# Shaping a minibinder against sorting nexin-24

This site on bovine sorting nexin-24 poses a problem of mixed chemistry. A largely nonpolar helix lies beside loops bearing charged and aromatic side chains, so a binder must cover greasy surface without stripping water from charges it cannot pair.

Target sequence: MEVYIPSFRYEESDLERGYTVFKIEVLMNGRKHFVEKRYSEFHALHKKLKKCIKTPEIPSKHVRNWVPKVLEQRRQGLETYLQAVILENEELPKLFLDFLNVRHLPSLPKTESYGSFDETESEESSKLSHQPVLLFLRDPYVLPAASDFPNVVIEGVLHGIFYPHLQPR

Starting 94-residue binder: SNPYFDRAMRAYPGLPIEQQKRFVNWAIRFSKRYIKMLKKELKYADEDLKDPENDKEDLKDIREHKKMAKETIKRLKNLLKVALKLKKELEAAQ

Computed backbone of the complex, before any changes:
């Protein structure tokens, strides 16, 4: 079993605090599926796993989650966390398998279950470029090759807004 | 002064007019949306400061995050002000 976190998005709400959702890719026996989890769900998993196995460190709960580079660091840290749990345990706890939705996988044809499980919406949303905040939060320092924002002016503004003092003079 | 923002603003007049329009429209939408999000994050930071599960280091981090959010809002408000001015100039040139 291999796991990756290839992307994340910000979920807005007028009634509640907005949050970041991490898209987890699970590869098992030539099959691929996705599970979406927010940081609080990872933290809840960690608290329960600590009671039954030796766990890796989890990324801090108090980060500047509105700074794009910090969100990318969190994505990488959560990916490393999941991979370390898998690598360091021959038998994975039930609650870990349930978190990844592995134990209850339906008997569906891998390709049919999605028609495009790439969640065509996710990639087509990128192509449509109608949600620039979501694209920005995904990876603001790695612009898409066919980006609607391949502009030195936009990059300079983003750098000036979020990282005005990275190279002090 | 912010050298990255100043450099970007020096480059803006050299853009083709269609790219100027795209930049201005993007800057207005981006700044408004991000200001709204950060104002909401400031309200939740105030709630986090009252959470008894947060220790002294957590409270220090939350206060620093609030300070940085307020500074970022100030820069975004300046971007919005500049973008609205540029929009008027583009409309006057049409």
């Amino acid at each position: 079993m291999e796991v990756y976190i290839p992307s994340f998005r910000y979920e807005e709400s007028d009634l509640e605090r907005g949050y970041t959702v991490f898209k987890i890719e699970v590869l098992m026996n030539g099959r691929k599926h996705f599970v979406e989890k927010r940081y609080s769900e990872f933290h809840a998993l960690h608290k329960k796993l600590k009671k039954c196995i030796k766990t890796p460190e989890i990324p801090s709960k108090h980060v500047r989650n509105w700074v794009p580079k910090v969100l990318e660091q969190r994505r990488q840290g959560l990916e490393t966390y999941l991979q370390a749990v898998i690598l360091e345990n021959e038998e994975l706890p039930k609650l870990f398998l349930d978190f990844l939705n592995v134990r209850h996988l339906p008997s569906l044809p891998k390709t049919e279950s999605y028609g495009s499980f790439d969640e065509t919406e996710s990639e087509e949303s990128s192509k449509l470029s109608h949600q620039p905040v979501l694209l920005f939060l995904r990876d603001p320092y790695v612009l898409p090759a066919a980006s609607d924002f391949p502009n030195v002016v936009i990059e300079g503004v983003l750098h000036g807004i979020f990282y005005p003092h990275l190279q002090p003079r | 002064s912010n050298p990255y923002f100043d450099r970007a603003m020096r480059a803006y007049p050299g853009l083709p007019i269609e790219q100027q329009k795209r930049f201005v429209n993007w800057a207005i939408r981006f700044s408004k949306r991000y200001i709204k999000m950060l104002k909401k994050e400031l309200k939740y930071a105030d709630e986090d400061l009252k959470d008894p599960e947060n220790d002294k280091e957590d409270l220090k981090d939350i206060r620093e995050h609030k300070k940085m959010a307020k500074e970022t809002i100030k820069r975004l408000k300046n971007l919005l002000k500049v973008a609205l001015k540029l929009k008027k100039e583009l409309e006057a040139a049409q």

All structures and shifts in binding described here come from computation, not measurement. Each trial modifies the parent, the best design so far, and its changes are carried forward only where stated.

## Trial 1

The first variant, p.Arg7Gly + p.Pro13Glu + p.Asn25Lys + p.Lys85Arg, replaces binder residues that make no lasting target contact. Assuming the binder acquires these changes, the complex is predicted to be about as stable as before. The new residues also stay off the target, which probably explains the indifference.

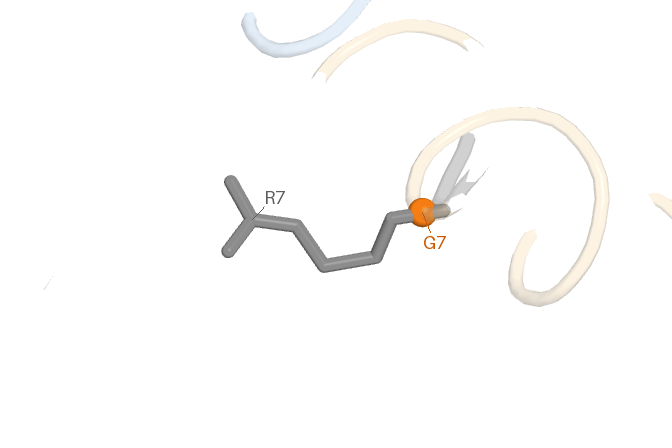
The p.Arg7Gly change, old side chain gray and new residue orange, with no target residue (otherwise blue) near enough to draw. Dashes in these pictures mark polar contacts in a single prediction; only those that persist from model to model count as bonds in the text.

## Trial 2

The change p.His65Asn replaces a helix 3 histidine lying against target Arg64. Placed in the parent, it shifts predicted binding favorably and is carried forward. Asn65 still meets Arg64, and binder Ile62 now reaches target His62. A smaller polar side chain may let this loop settle closer.

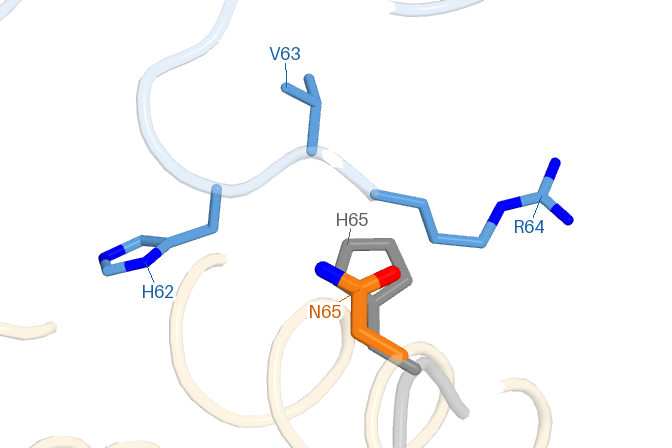
The p.His65Asn change with target His62, Val63 and Arg64.

## Trial 3

Next comes p.Tyr4Asn + p.Ala8Tyr + p.Tyr34Ile + p.Asp58Glu. On the target, the old residues respectively touch His159 and the Leu166–Pro168 tail; Val153 and Gly156; Trp66, Tyr141 and Phe162; and His62.

The variant's predicted affinity sinks below the parent's. Binder Asn4 covers less tail, Tyr8 trades target Val153 for Pro168, and binder Ile34 loses its partners, while Glu58 keeps its own. Lost aromatic packing is a plausible cause, though no change is isolated.

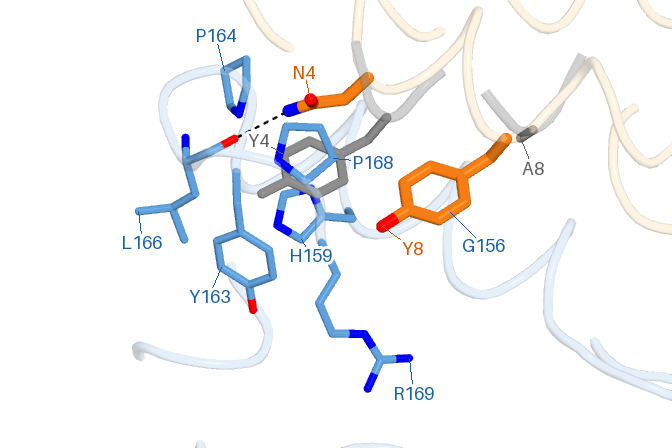
The p.Tyr4Asn + p.Ala8Tyr changes with target Gly156, His159, Leu166 and Pro168.

## Trial 4

In p.Arg22Glu + p.Met37Ile + p.Asn65Asp + p.Ala93Gln, the outgoing arginine pairs with target Asp148 and touches Phe149, the methionine meets Tyr10 and Trp66, and the asparagine meets Arg64. The alanine has no partner.

With these changes, modelled binding holds steady. Binder Glu22 and Asp65 retain packing, Ile37 moves to target Glu12, and the Asp148 salt bridge disappears. That bridge may be dispensable, or offset by new hydrogen bonds elsewhere.

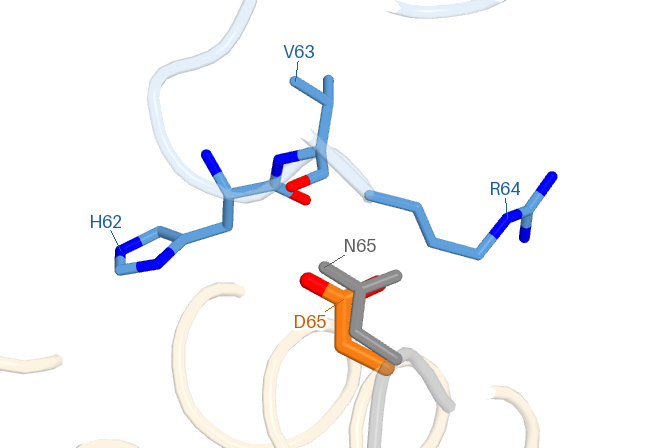
The p.Asn65Asp change with target His62, Val63 and Arg64.

## Trial 5

The change p.Glu41Ile replaces a helix 2 glutamate paired with target Arg17. In the model, it probably lowers affinity. Ile41 rests against target Trp66, but this nonpolar contact seems not to repay the lost salt bridge.

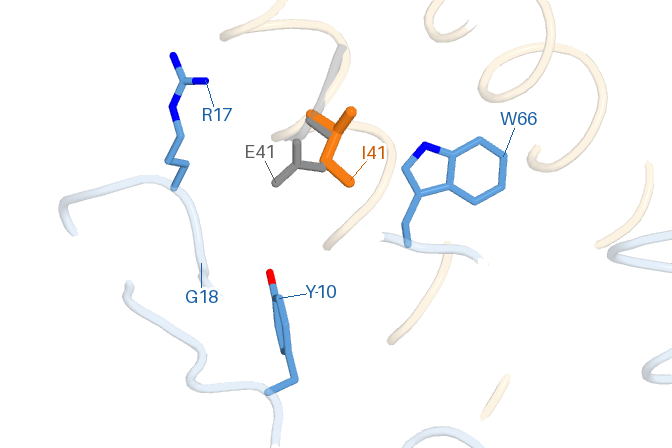
The p.Glu41Ile change with target Tyr10, Arg17 and Trp66.

## Trial 6

The set p.Tyr4His + p.Tyr34Met + p.Asn65Asp + p.Thr72Ala alters residues touching the target's tail, Arg64 and the aromatic patch around Trp66 and Phe162. The resulting complex is expected to be about as stable as the parent's.

Binder His4 keeps a hydrogen bond to the tail, and Asp65 bonds to the backbone of target Val63 and Arg64. Of the two aromatics, binder Met34 keeps only Phe162 and Ala72 only Trp66. Gains and losses may cancel.

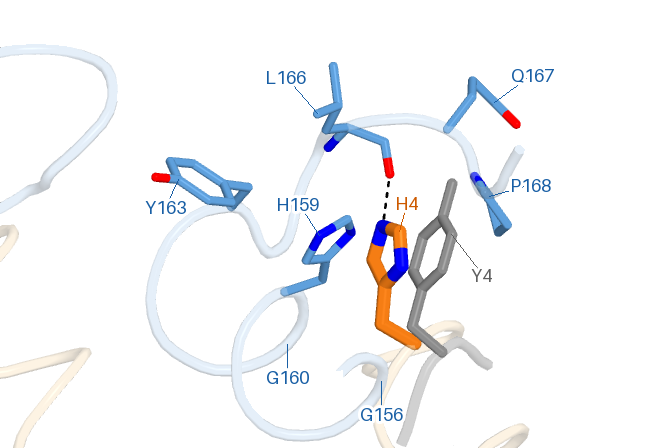
The p.Tyr4His change with target His159, Gly160, Leu166 and Pro168.

## Trial 7

In p.Arg7Leu + p.Trp26Tyr + p.Met37Phe + p.Tyr44Trp, the old residues respectively graze target Pro168; cover Ile154, Val157 and Leu158; meet Tyr10 and Trp66; and lie along Glu16 and Arg17.

These changes leave predicted binding about where it was. Binder Tyr26 covers less of the target helix but reaches target Pro132, while binder Phe37 and Trp44 keep their packing partners. Aromatic replacements may preserve enough coverage.

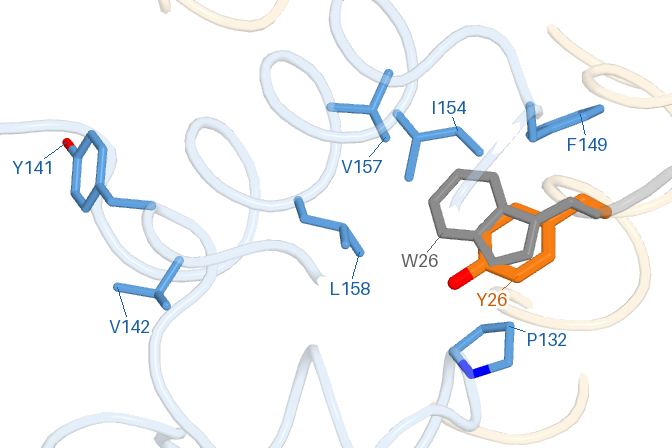
The p.Trp26Tyr change with target Pro132, Ile154, Val157 and Leu158.

## Trial 8

The set p.Tyr4His + p.Ile17Phe + p.Tyr34Phe replaces the tyrosines on the target's tail and aromatic patch, plus an isoleucine outside the interface. Computed affinity stays roughly level with the parent's. Binder His4 holds the tail, and Phe17 remains unengaged. Phe34 packs against target Trp66 and Phe162 without tyrosine's hydrogen bond, suggesting that the hydroxyl is dispensable.

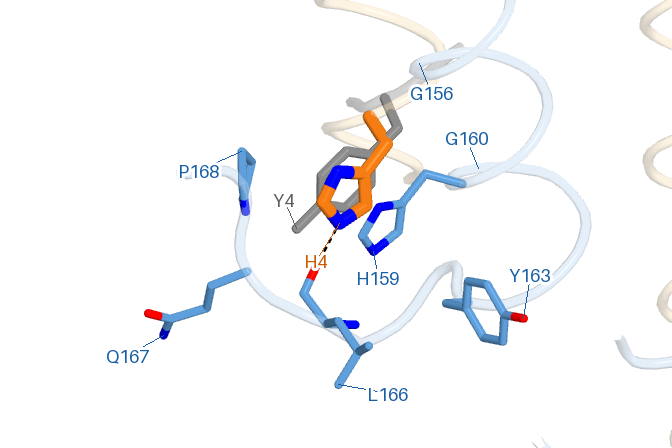
The p.Tyr4His change with target His159, Leu166, Gln167 and Pro168.

## Trial 9

In p.Phe23Ile + p.Tyr44Gln + p.Asp48Gln, the phenylalanine covers target Val153, Ile154 and Val157, while the tyrosine and aspartate hold Arg17 by its backbone and charge.

With these changes, predicted binding weakens. Ile23 no longer reaches target Val157, and the glutamines supply neither the hydrogen bond nor the salt bridge to Arg17. Either region could account for the decline.

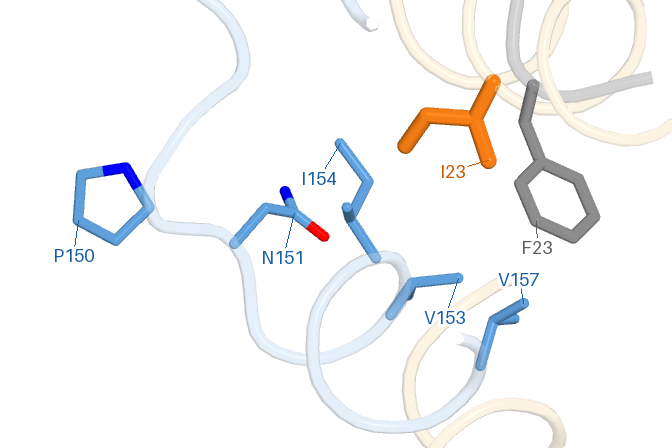
The p.Phe23Ile change with target Val153, Ile154 and Val157.

## Trial 10

The set p.Tyr4His + p.Arg7Met + p.Tyr34Phe + p.Thr72Ala acts at two places. Binder Tyr4 holds the target's tail, which Arg7 only brushes, while Tyr34 and Thr72 share the aromatic patch.

Together the changes raise predicted affinity, and this variant becomes the parent. His4 and Met7 both lie against target Pro168, Phe34 retains the aromatic patch, and Ala72 touches target Trp66. Methionine's flexible, nonpolar chain may suit the proline ring. The other changes appeared in neutral sets, but Met7 is never tested alone, so credit stays with the combination.

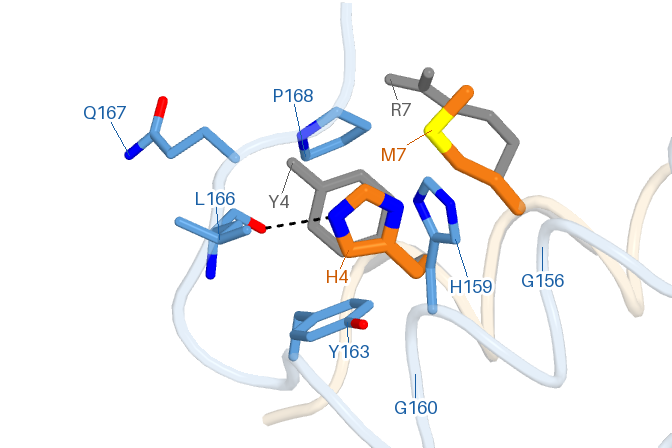
The p.Tyr4His + p.Arg7Met changes with target His159, Leu166 and Pro168.

## Trial 11

In p.Met7Leu + p.Phe34Tyr + p.Asn65Asp, the outgoing residues respectively contact target Pro168, the aromatic patch, and Val63 and Arg64. Assuming the binder acquires all three, the complex is predicted to be less stable.

Binder Leu7 loses the tail, although Tyr34 and Asp65 both hydrogen-bond to target Trp66. Branched leucine may lack methionine's reach, but the effects cannot be separated.

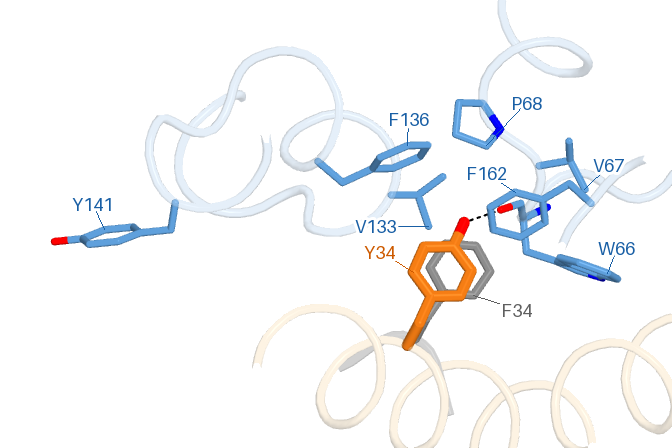
The p.Phe34Tyr change with target Trp66, Phe136, Tyr141 and Phe162.

## Trial 12

The change p.Glu57Lys reverses a helix 3 charge that has no regular target partner. Placed in the parent, it leaves computed binding essentially where it was. Lys57 hydrogen-bonds to target Ser60, perhaps gaining little because water serves both groups equally well.

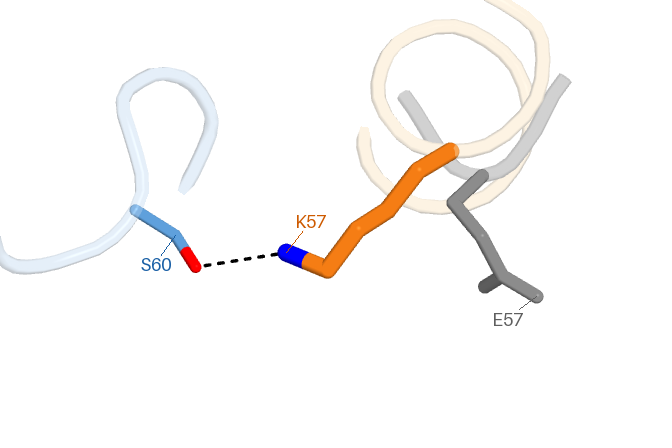
The p.Glu57Lys change with target Ser60.

## Trial 13

In p.Arg22Met + p.Glu57Lys + p.Met68Glu, the old arginine engages target Asp148 and Phe149, the glutamate is free, and the methionine lies against target Arg64 and Trp66. Predicted affinity rises slightly above the parent's, and all three changes are kept.

Met22 retains target Phe149, Lys57 only grazes target Ser60, and Glu68 forms a salt bridge with target Arg64. Since Lys57 alone is neutral, the new charge pair is a plausible contributor, though Met22 may also matter.

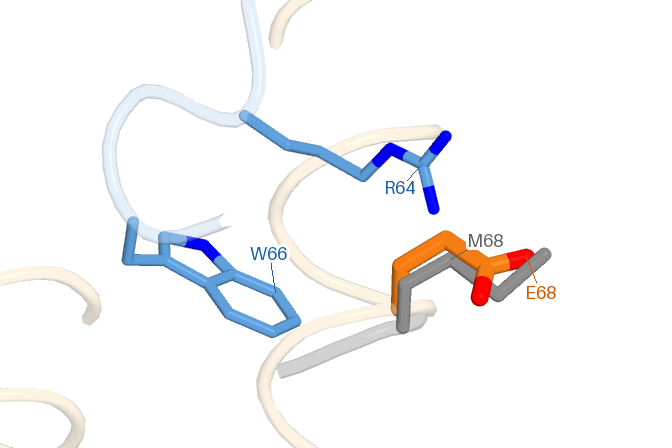
The p.Met68Glu change with target Arg64 and Trp66.

## Trial 14

The set p.Met9Phe + p.Ala11Leu + p.Asp46Asn alters two residues that skim the target helix near Val153 and an aspartate outside the interface. With these changes, modelled binding holds steady. Only Leu11 settles onto the target, at Val152, and binder Met7 loses target Pro168, possibly offsetting that gain.

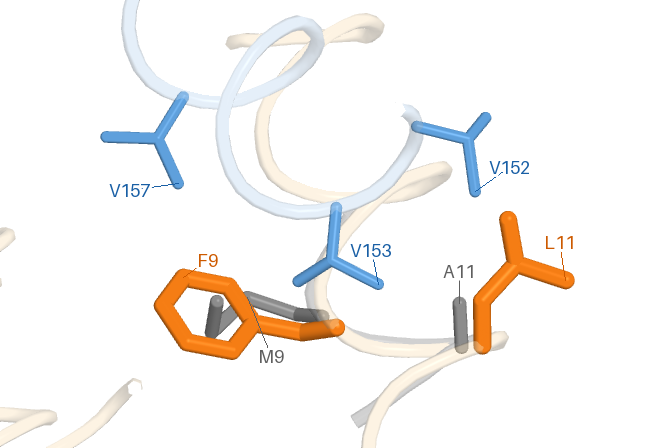
The p.Met9Phe + p.Ala11Leu changes with target Val152, Val153 and Val157.

## Trial 15

In p.Trp26Leu + p.Arg33Trp + p.Tyr44Val, the old tryptophan covers target Ile154, Val157 and Leu158, the arginine pairs with Glu12, and the tyrosine lines Glu16 and Arg17. This combination lowers predicted affinity sharply.

The binder shifts position. Leu26 meets only target Pro150, Trp33 exchanges the salt bridge for packing, and Val44 keeps only target Arg17. Removing several helix 2 anchors together probably unseats the interface.

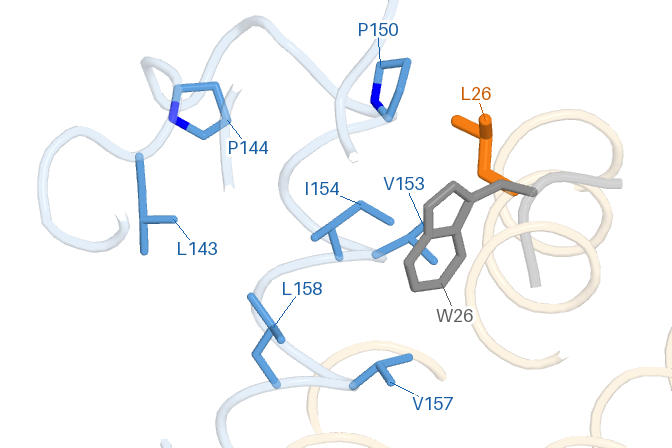
The p.Trp26Leu change with target Pro150, Ile154, Val157 and Leu158.

## Trial 16

The change p.Gln19Glu adds charge at a helix 2 position with no persistent target contact. The complex is expected to remain about as stable as before. Glu19 merely brushes target Phe149 and Asn151, apparently finding no positive partner.

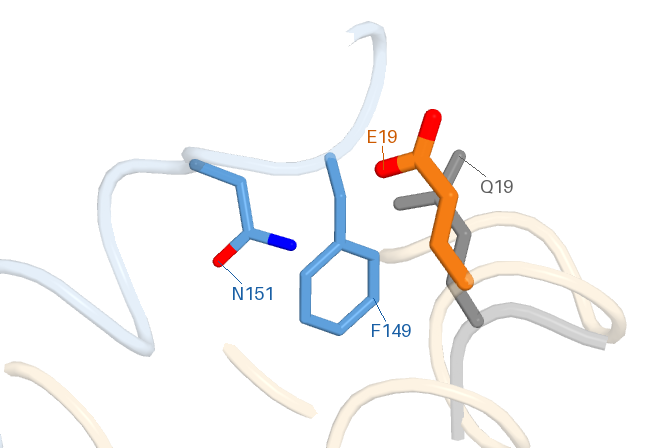
The p.Gln19Glu change with target Phe149 and Asn151.

## Trial 17

The change p.Glu41Gln puts a similarly sized amide in place of the carboxylate paired with target Arg17. It shifts predicted binding unfavorably. Gln41 loses the salt bridge and only skims target Tyr10, Asn65 and Trp66. Together with isoleucine's probable penalty, this suggests that the position needs negative charge.

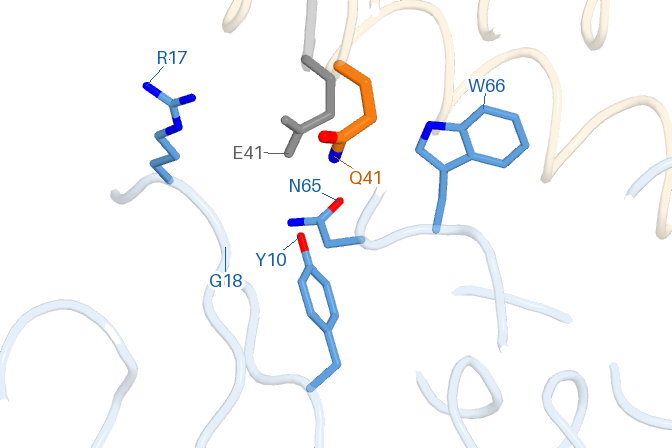
The p.Glu41Gln change with target Tyr10, Arg17, Asn65 and Trp66.

## What this target wants

The best design comes from trial 13 and carries p.Tyr4His + p.Arg7Met + p.Arg22Met + p.Tyr34Phe + p.Glu57Lys + p.His65Asn + p.Met68Glu + p.Thr72Ala. It is predicted to bind far better than the start, with moderate confidence in the modelled interface.

Final sequence: SNPHFDMAMRAYPGLPIEQQKMFVNWAIRFSKRFIKMLKKELKYADEDLKDPENDKKDLKDIRENKKEAKEAIKRLKNLLKVALKLKKELEAAQ

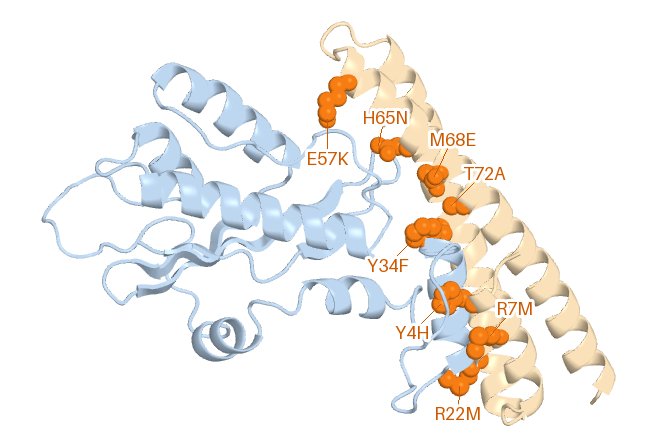
The final complex, target pale blue and binder pale orange, with side chains that differ from the start as orange spheres.

The predictions favor aromatic binder residues at 23 and 26 over the target's Val153–Leu158 stretch, and phenylalanine at 34 against target Trp66 and Phe162. At the target's tail, they favor a ring at binder position 4 and methionine at 7. These preferences all rest on combined changes.

Around this core, they favor matched polar groups: glutamate at 41, aspartate at 48 and an aromatic at 44 for target Arg17, and asparagine at 65 and glutamate at 68 for target Arg64. Single changes support positions 41 and 65 most directly. The predictions discourage neutralizing Arg17's partners or shrinking several aromatic anchors together, and they offer little reward for changes confined to the interface's fringe.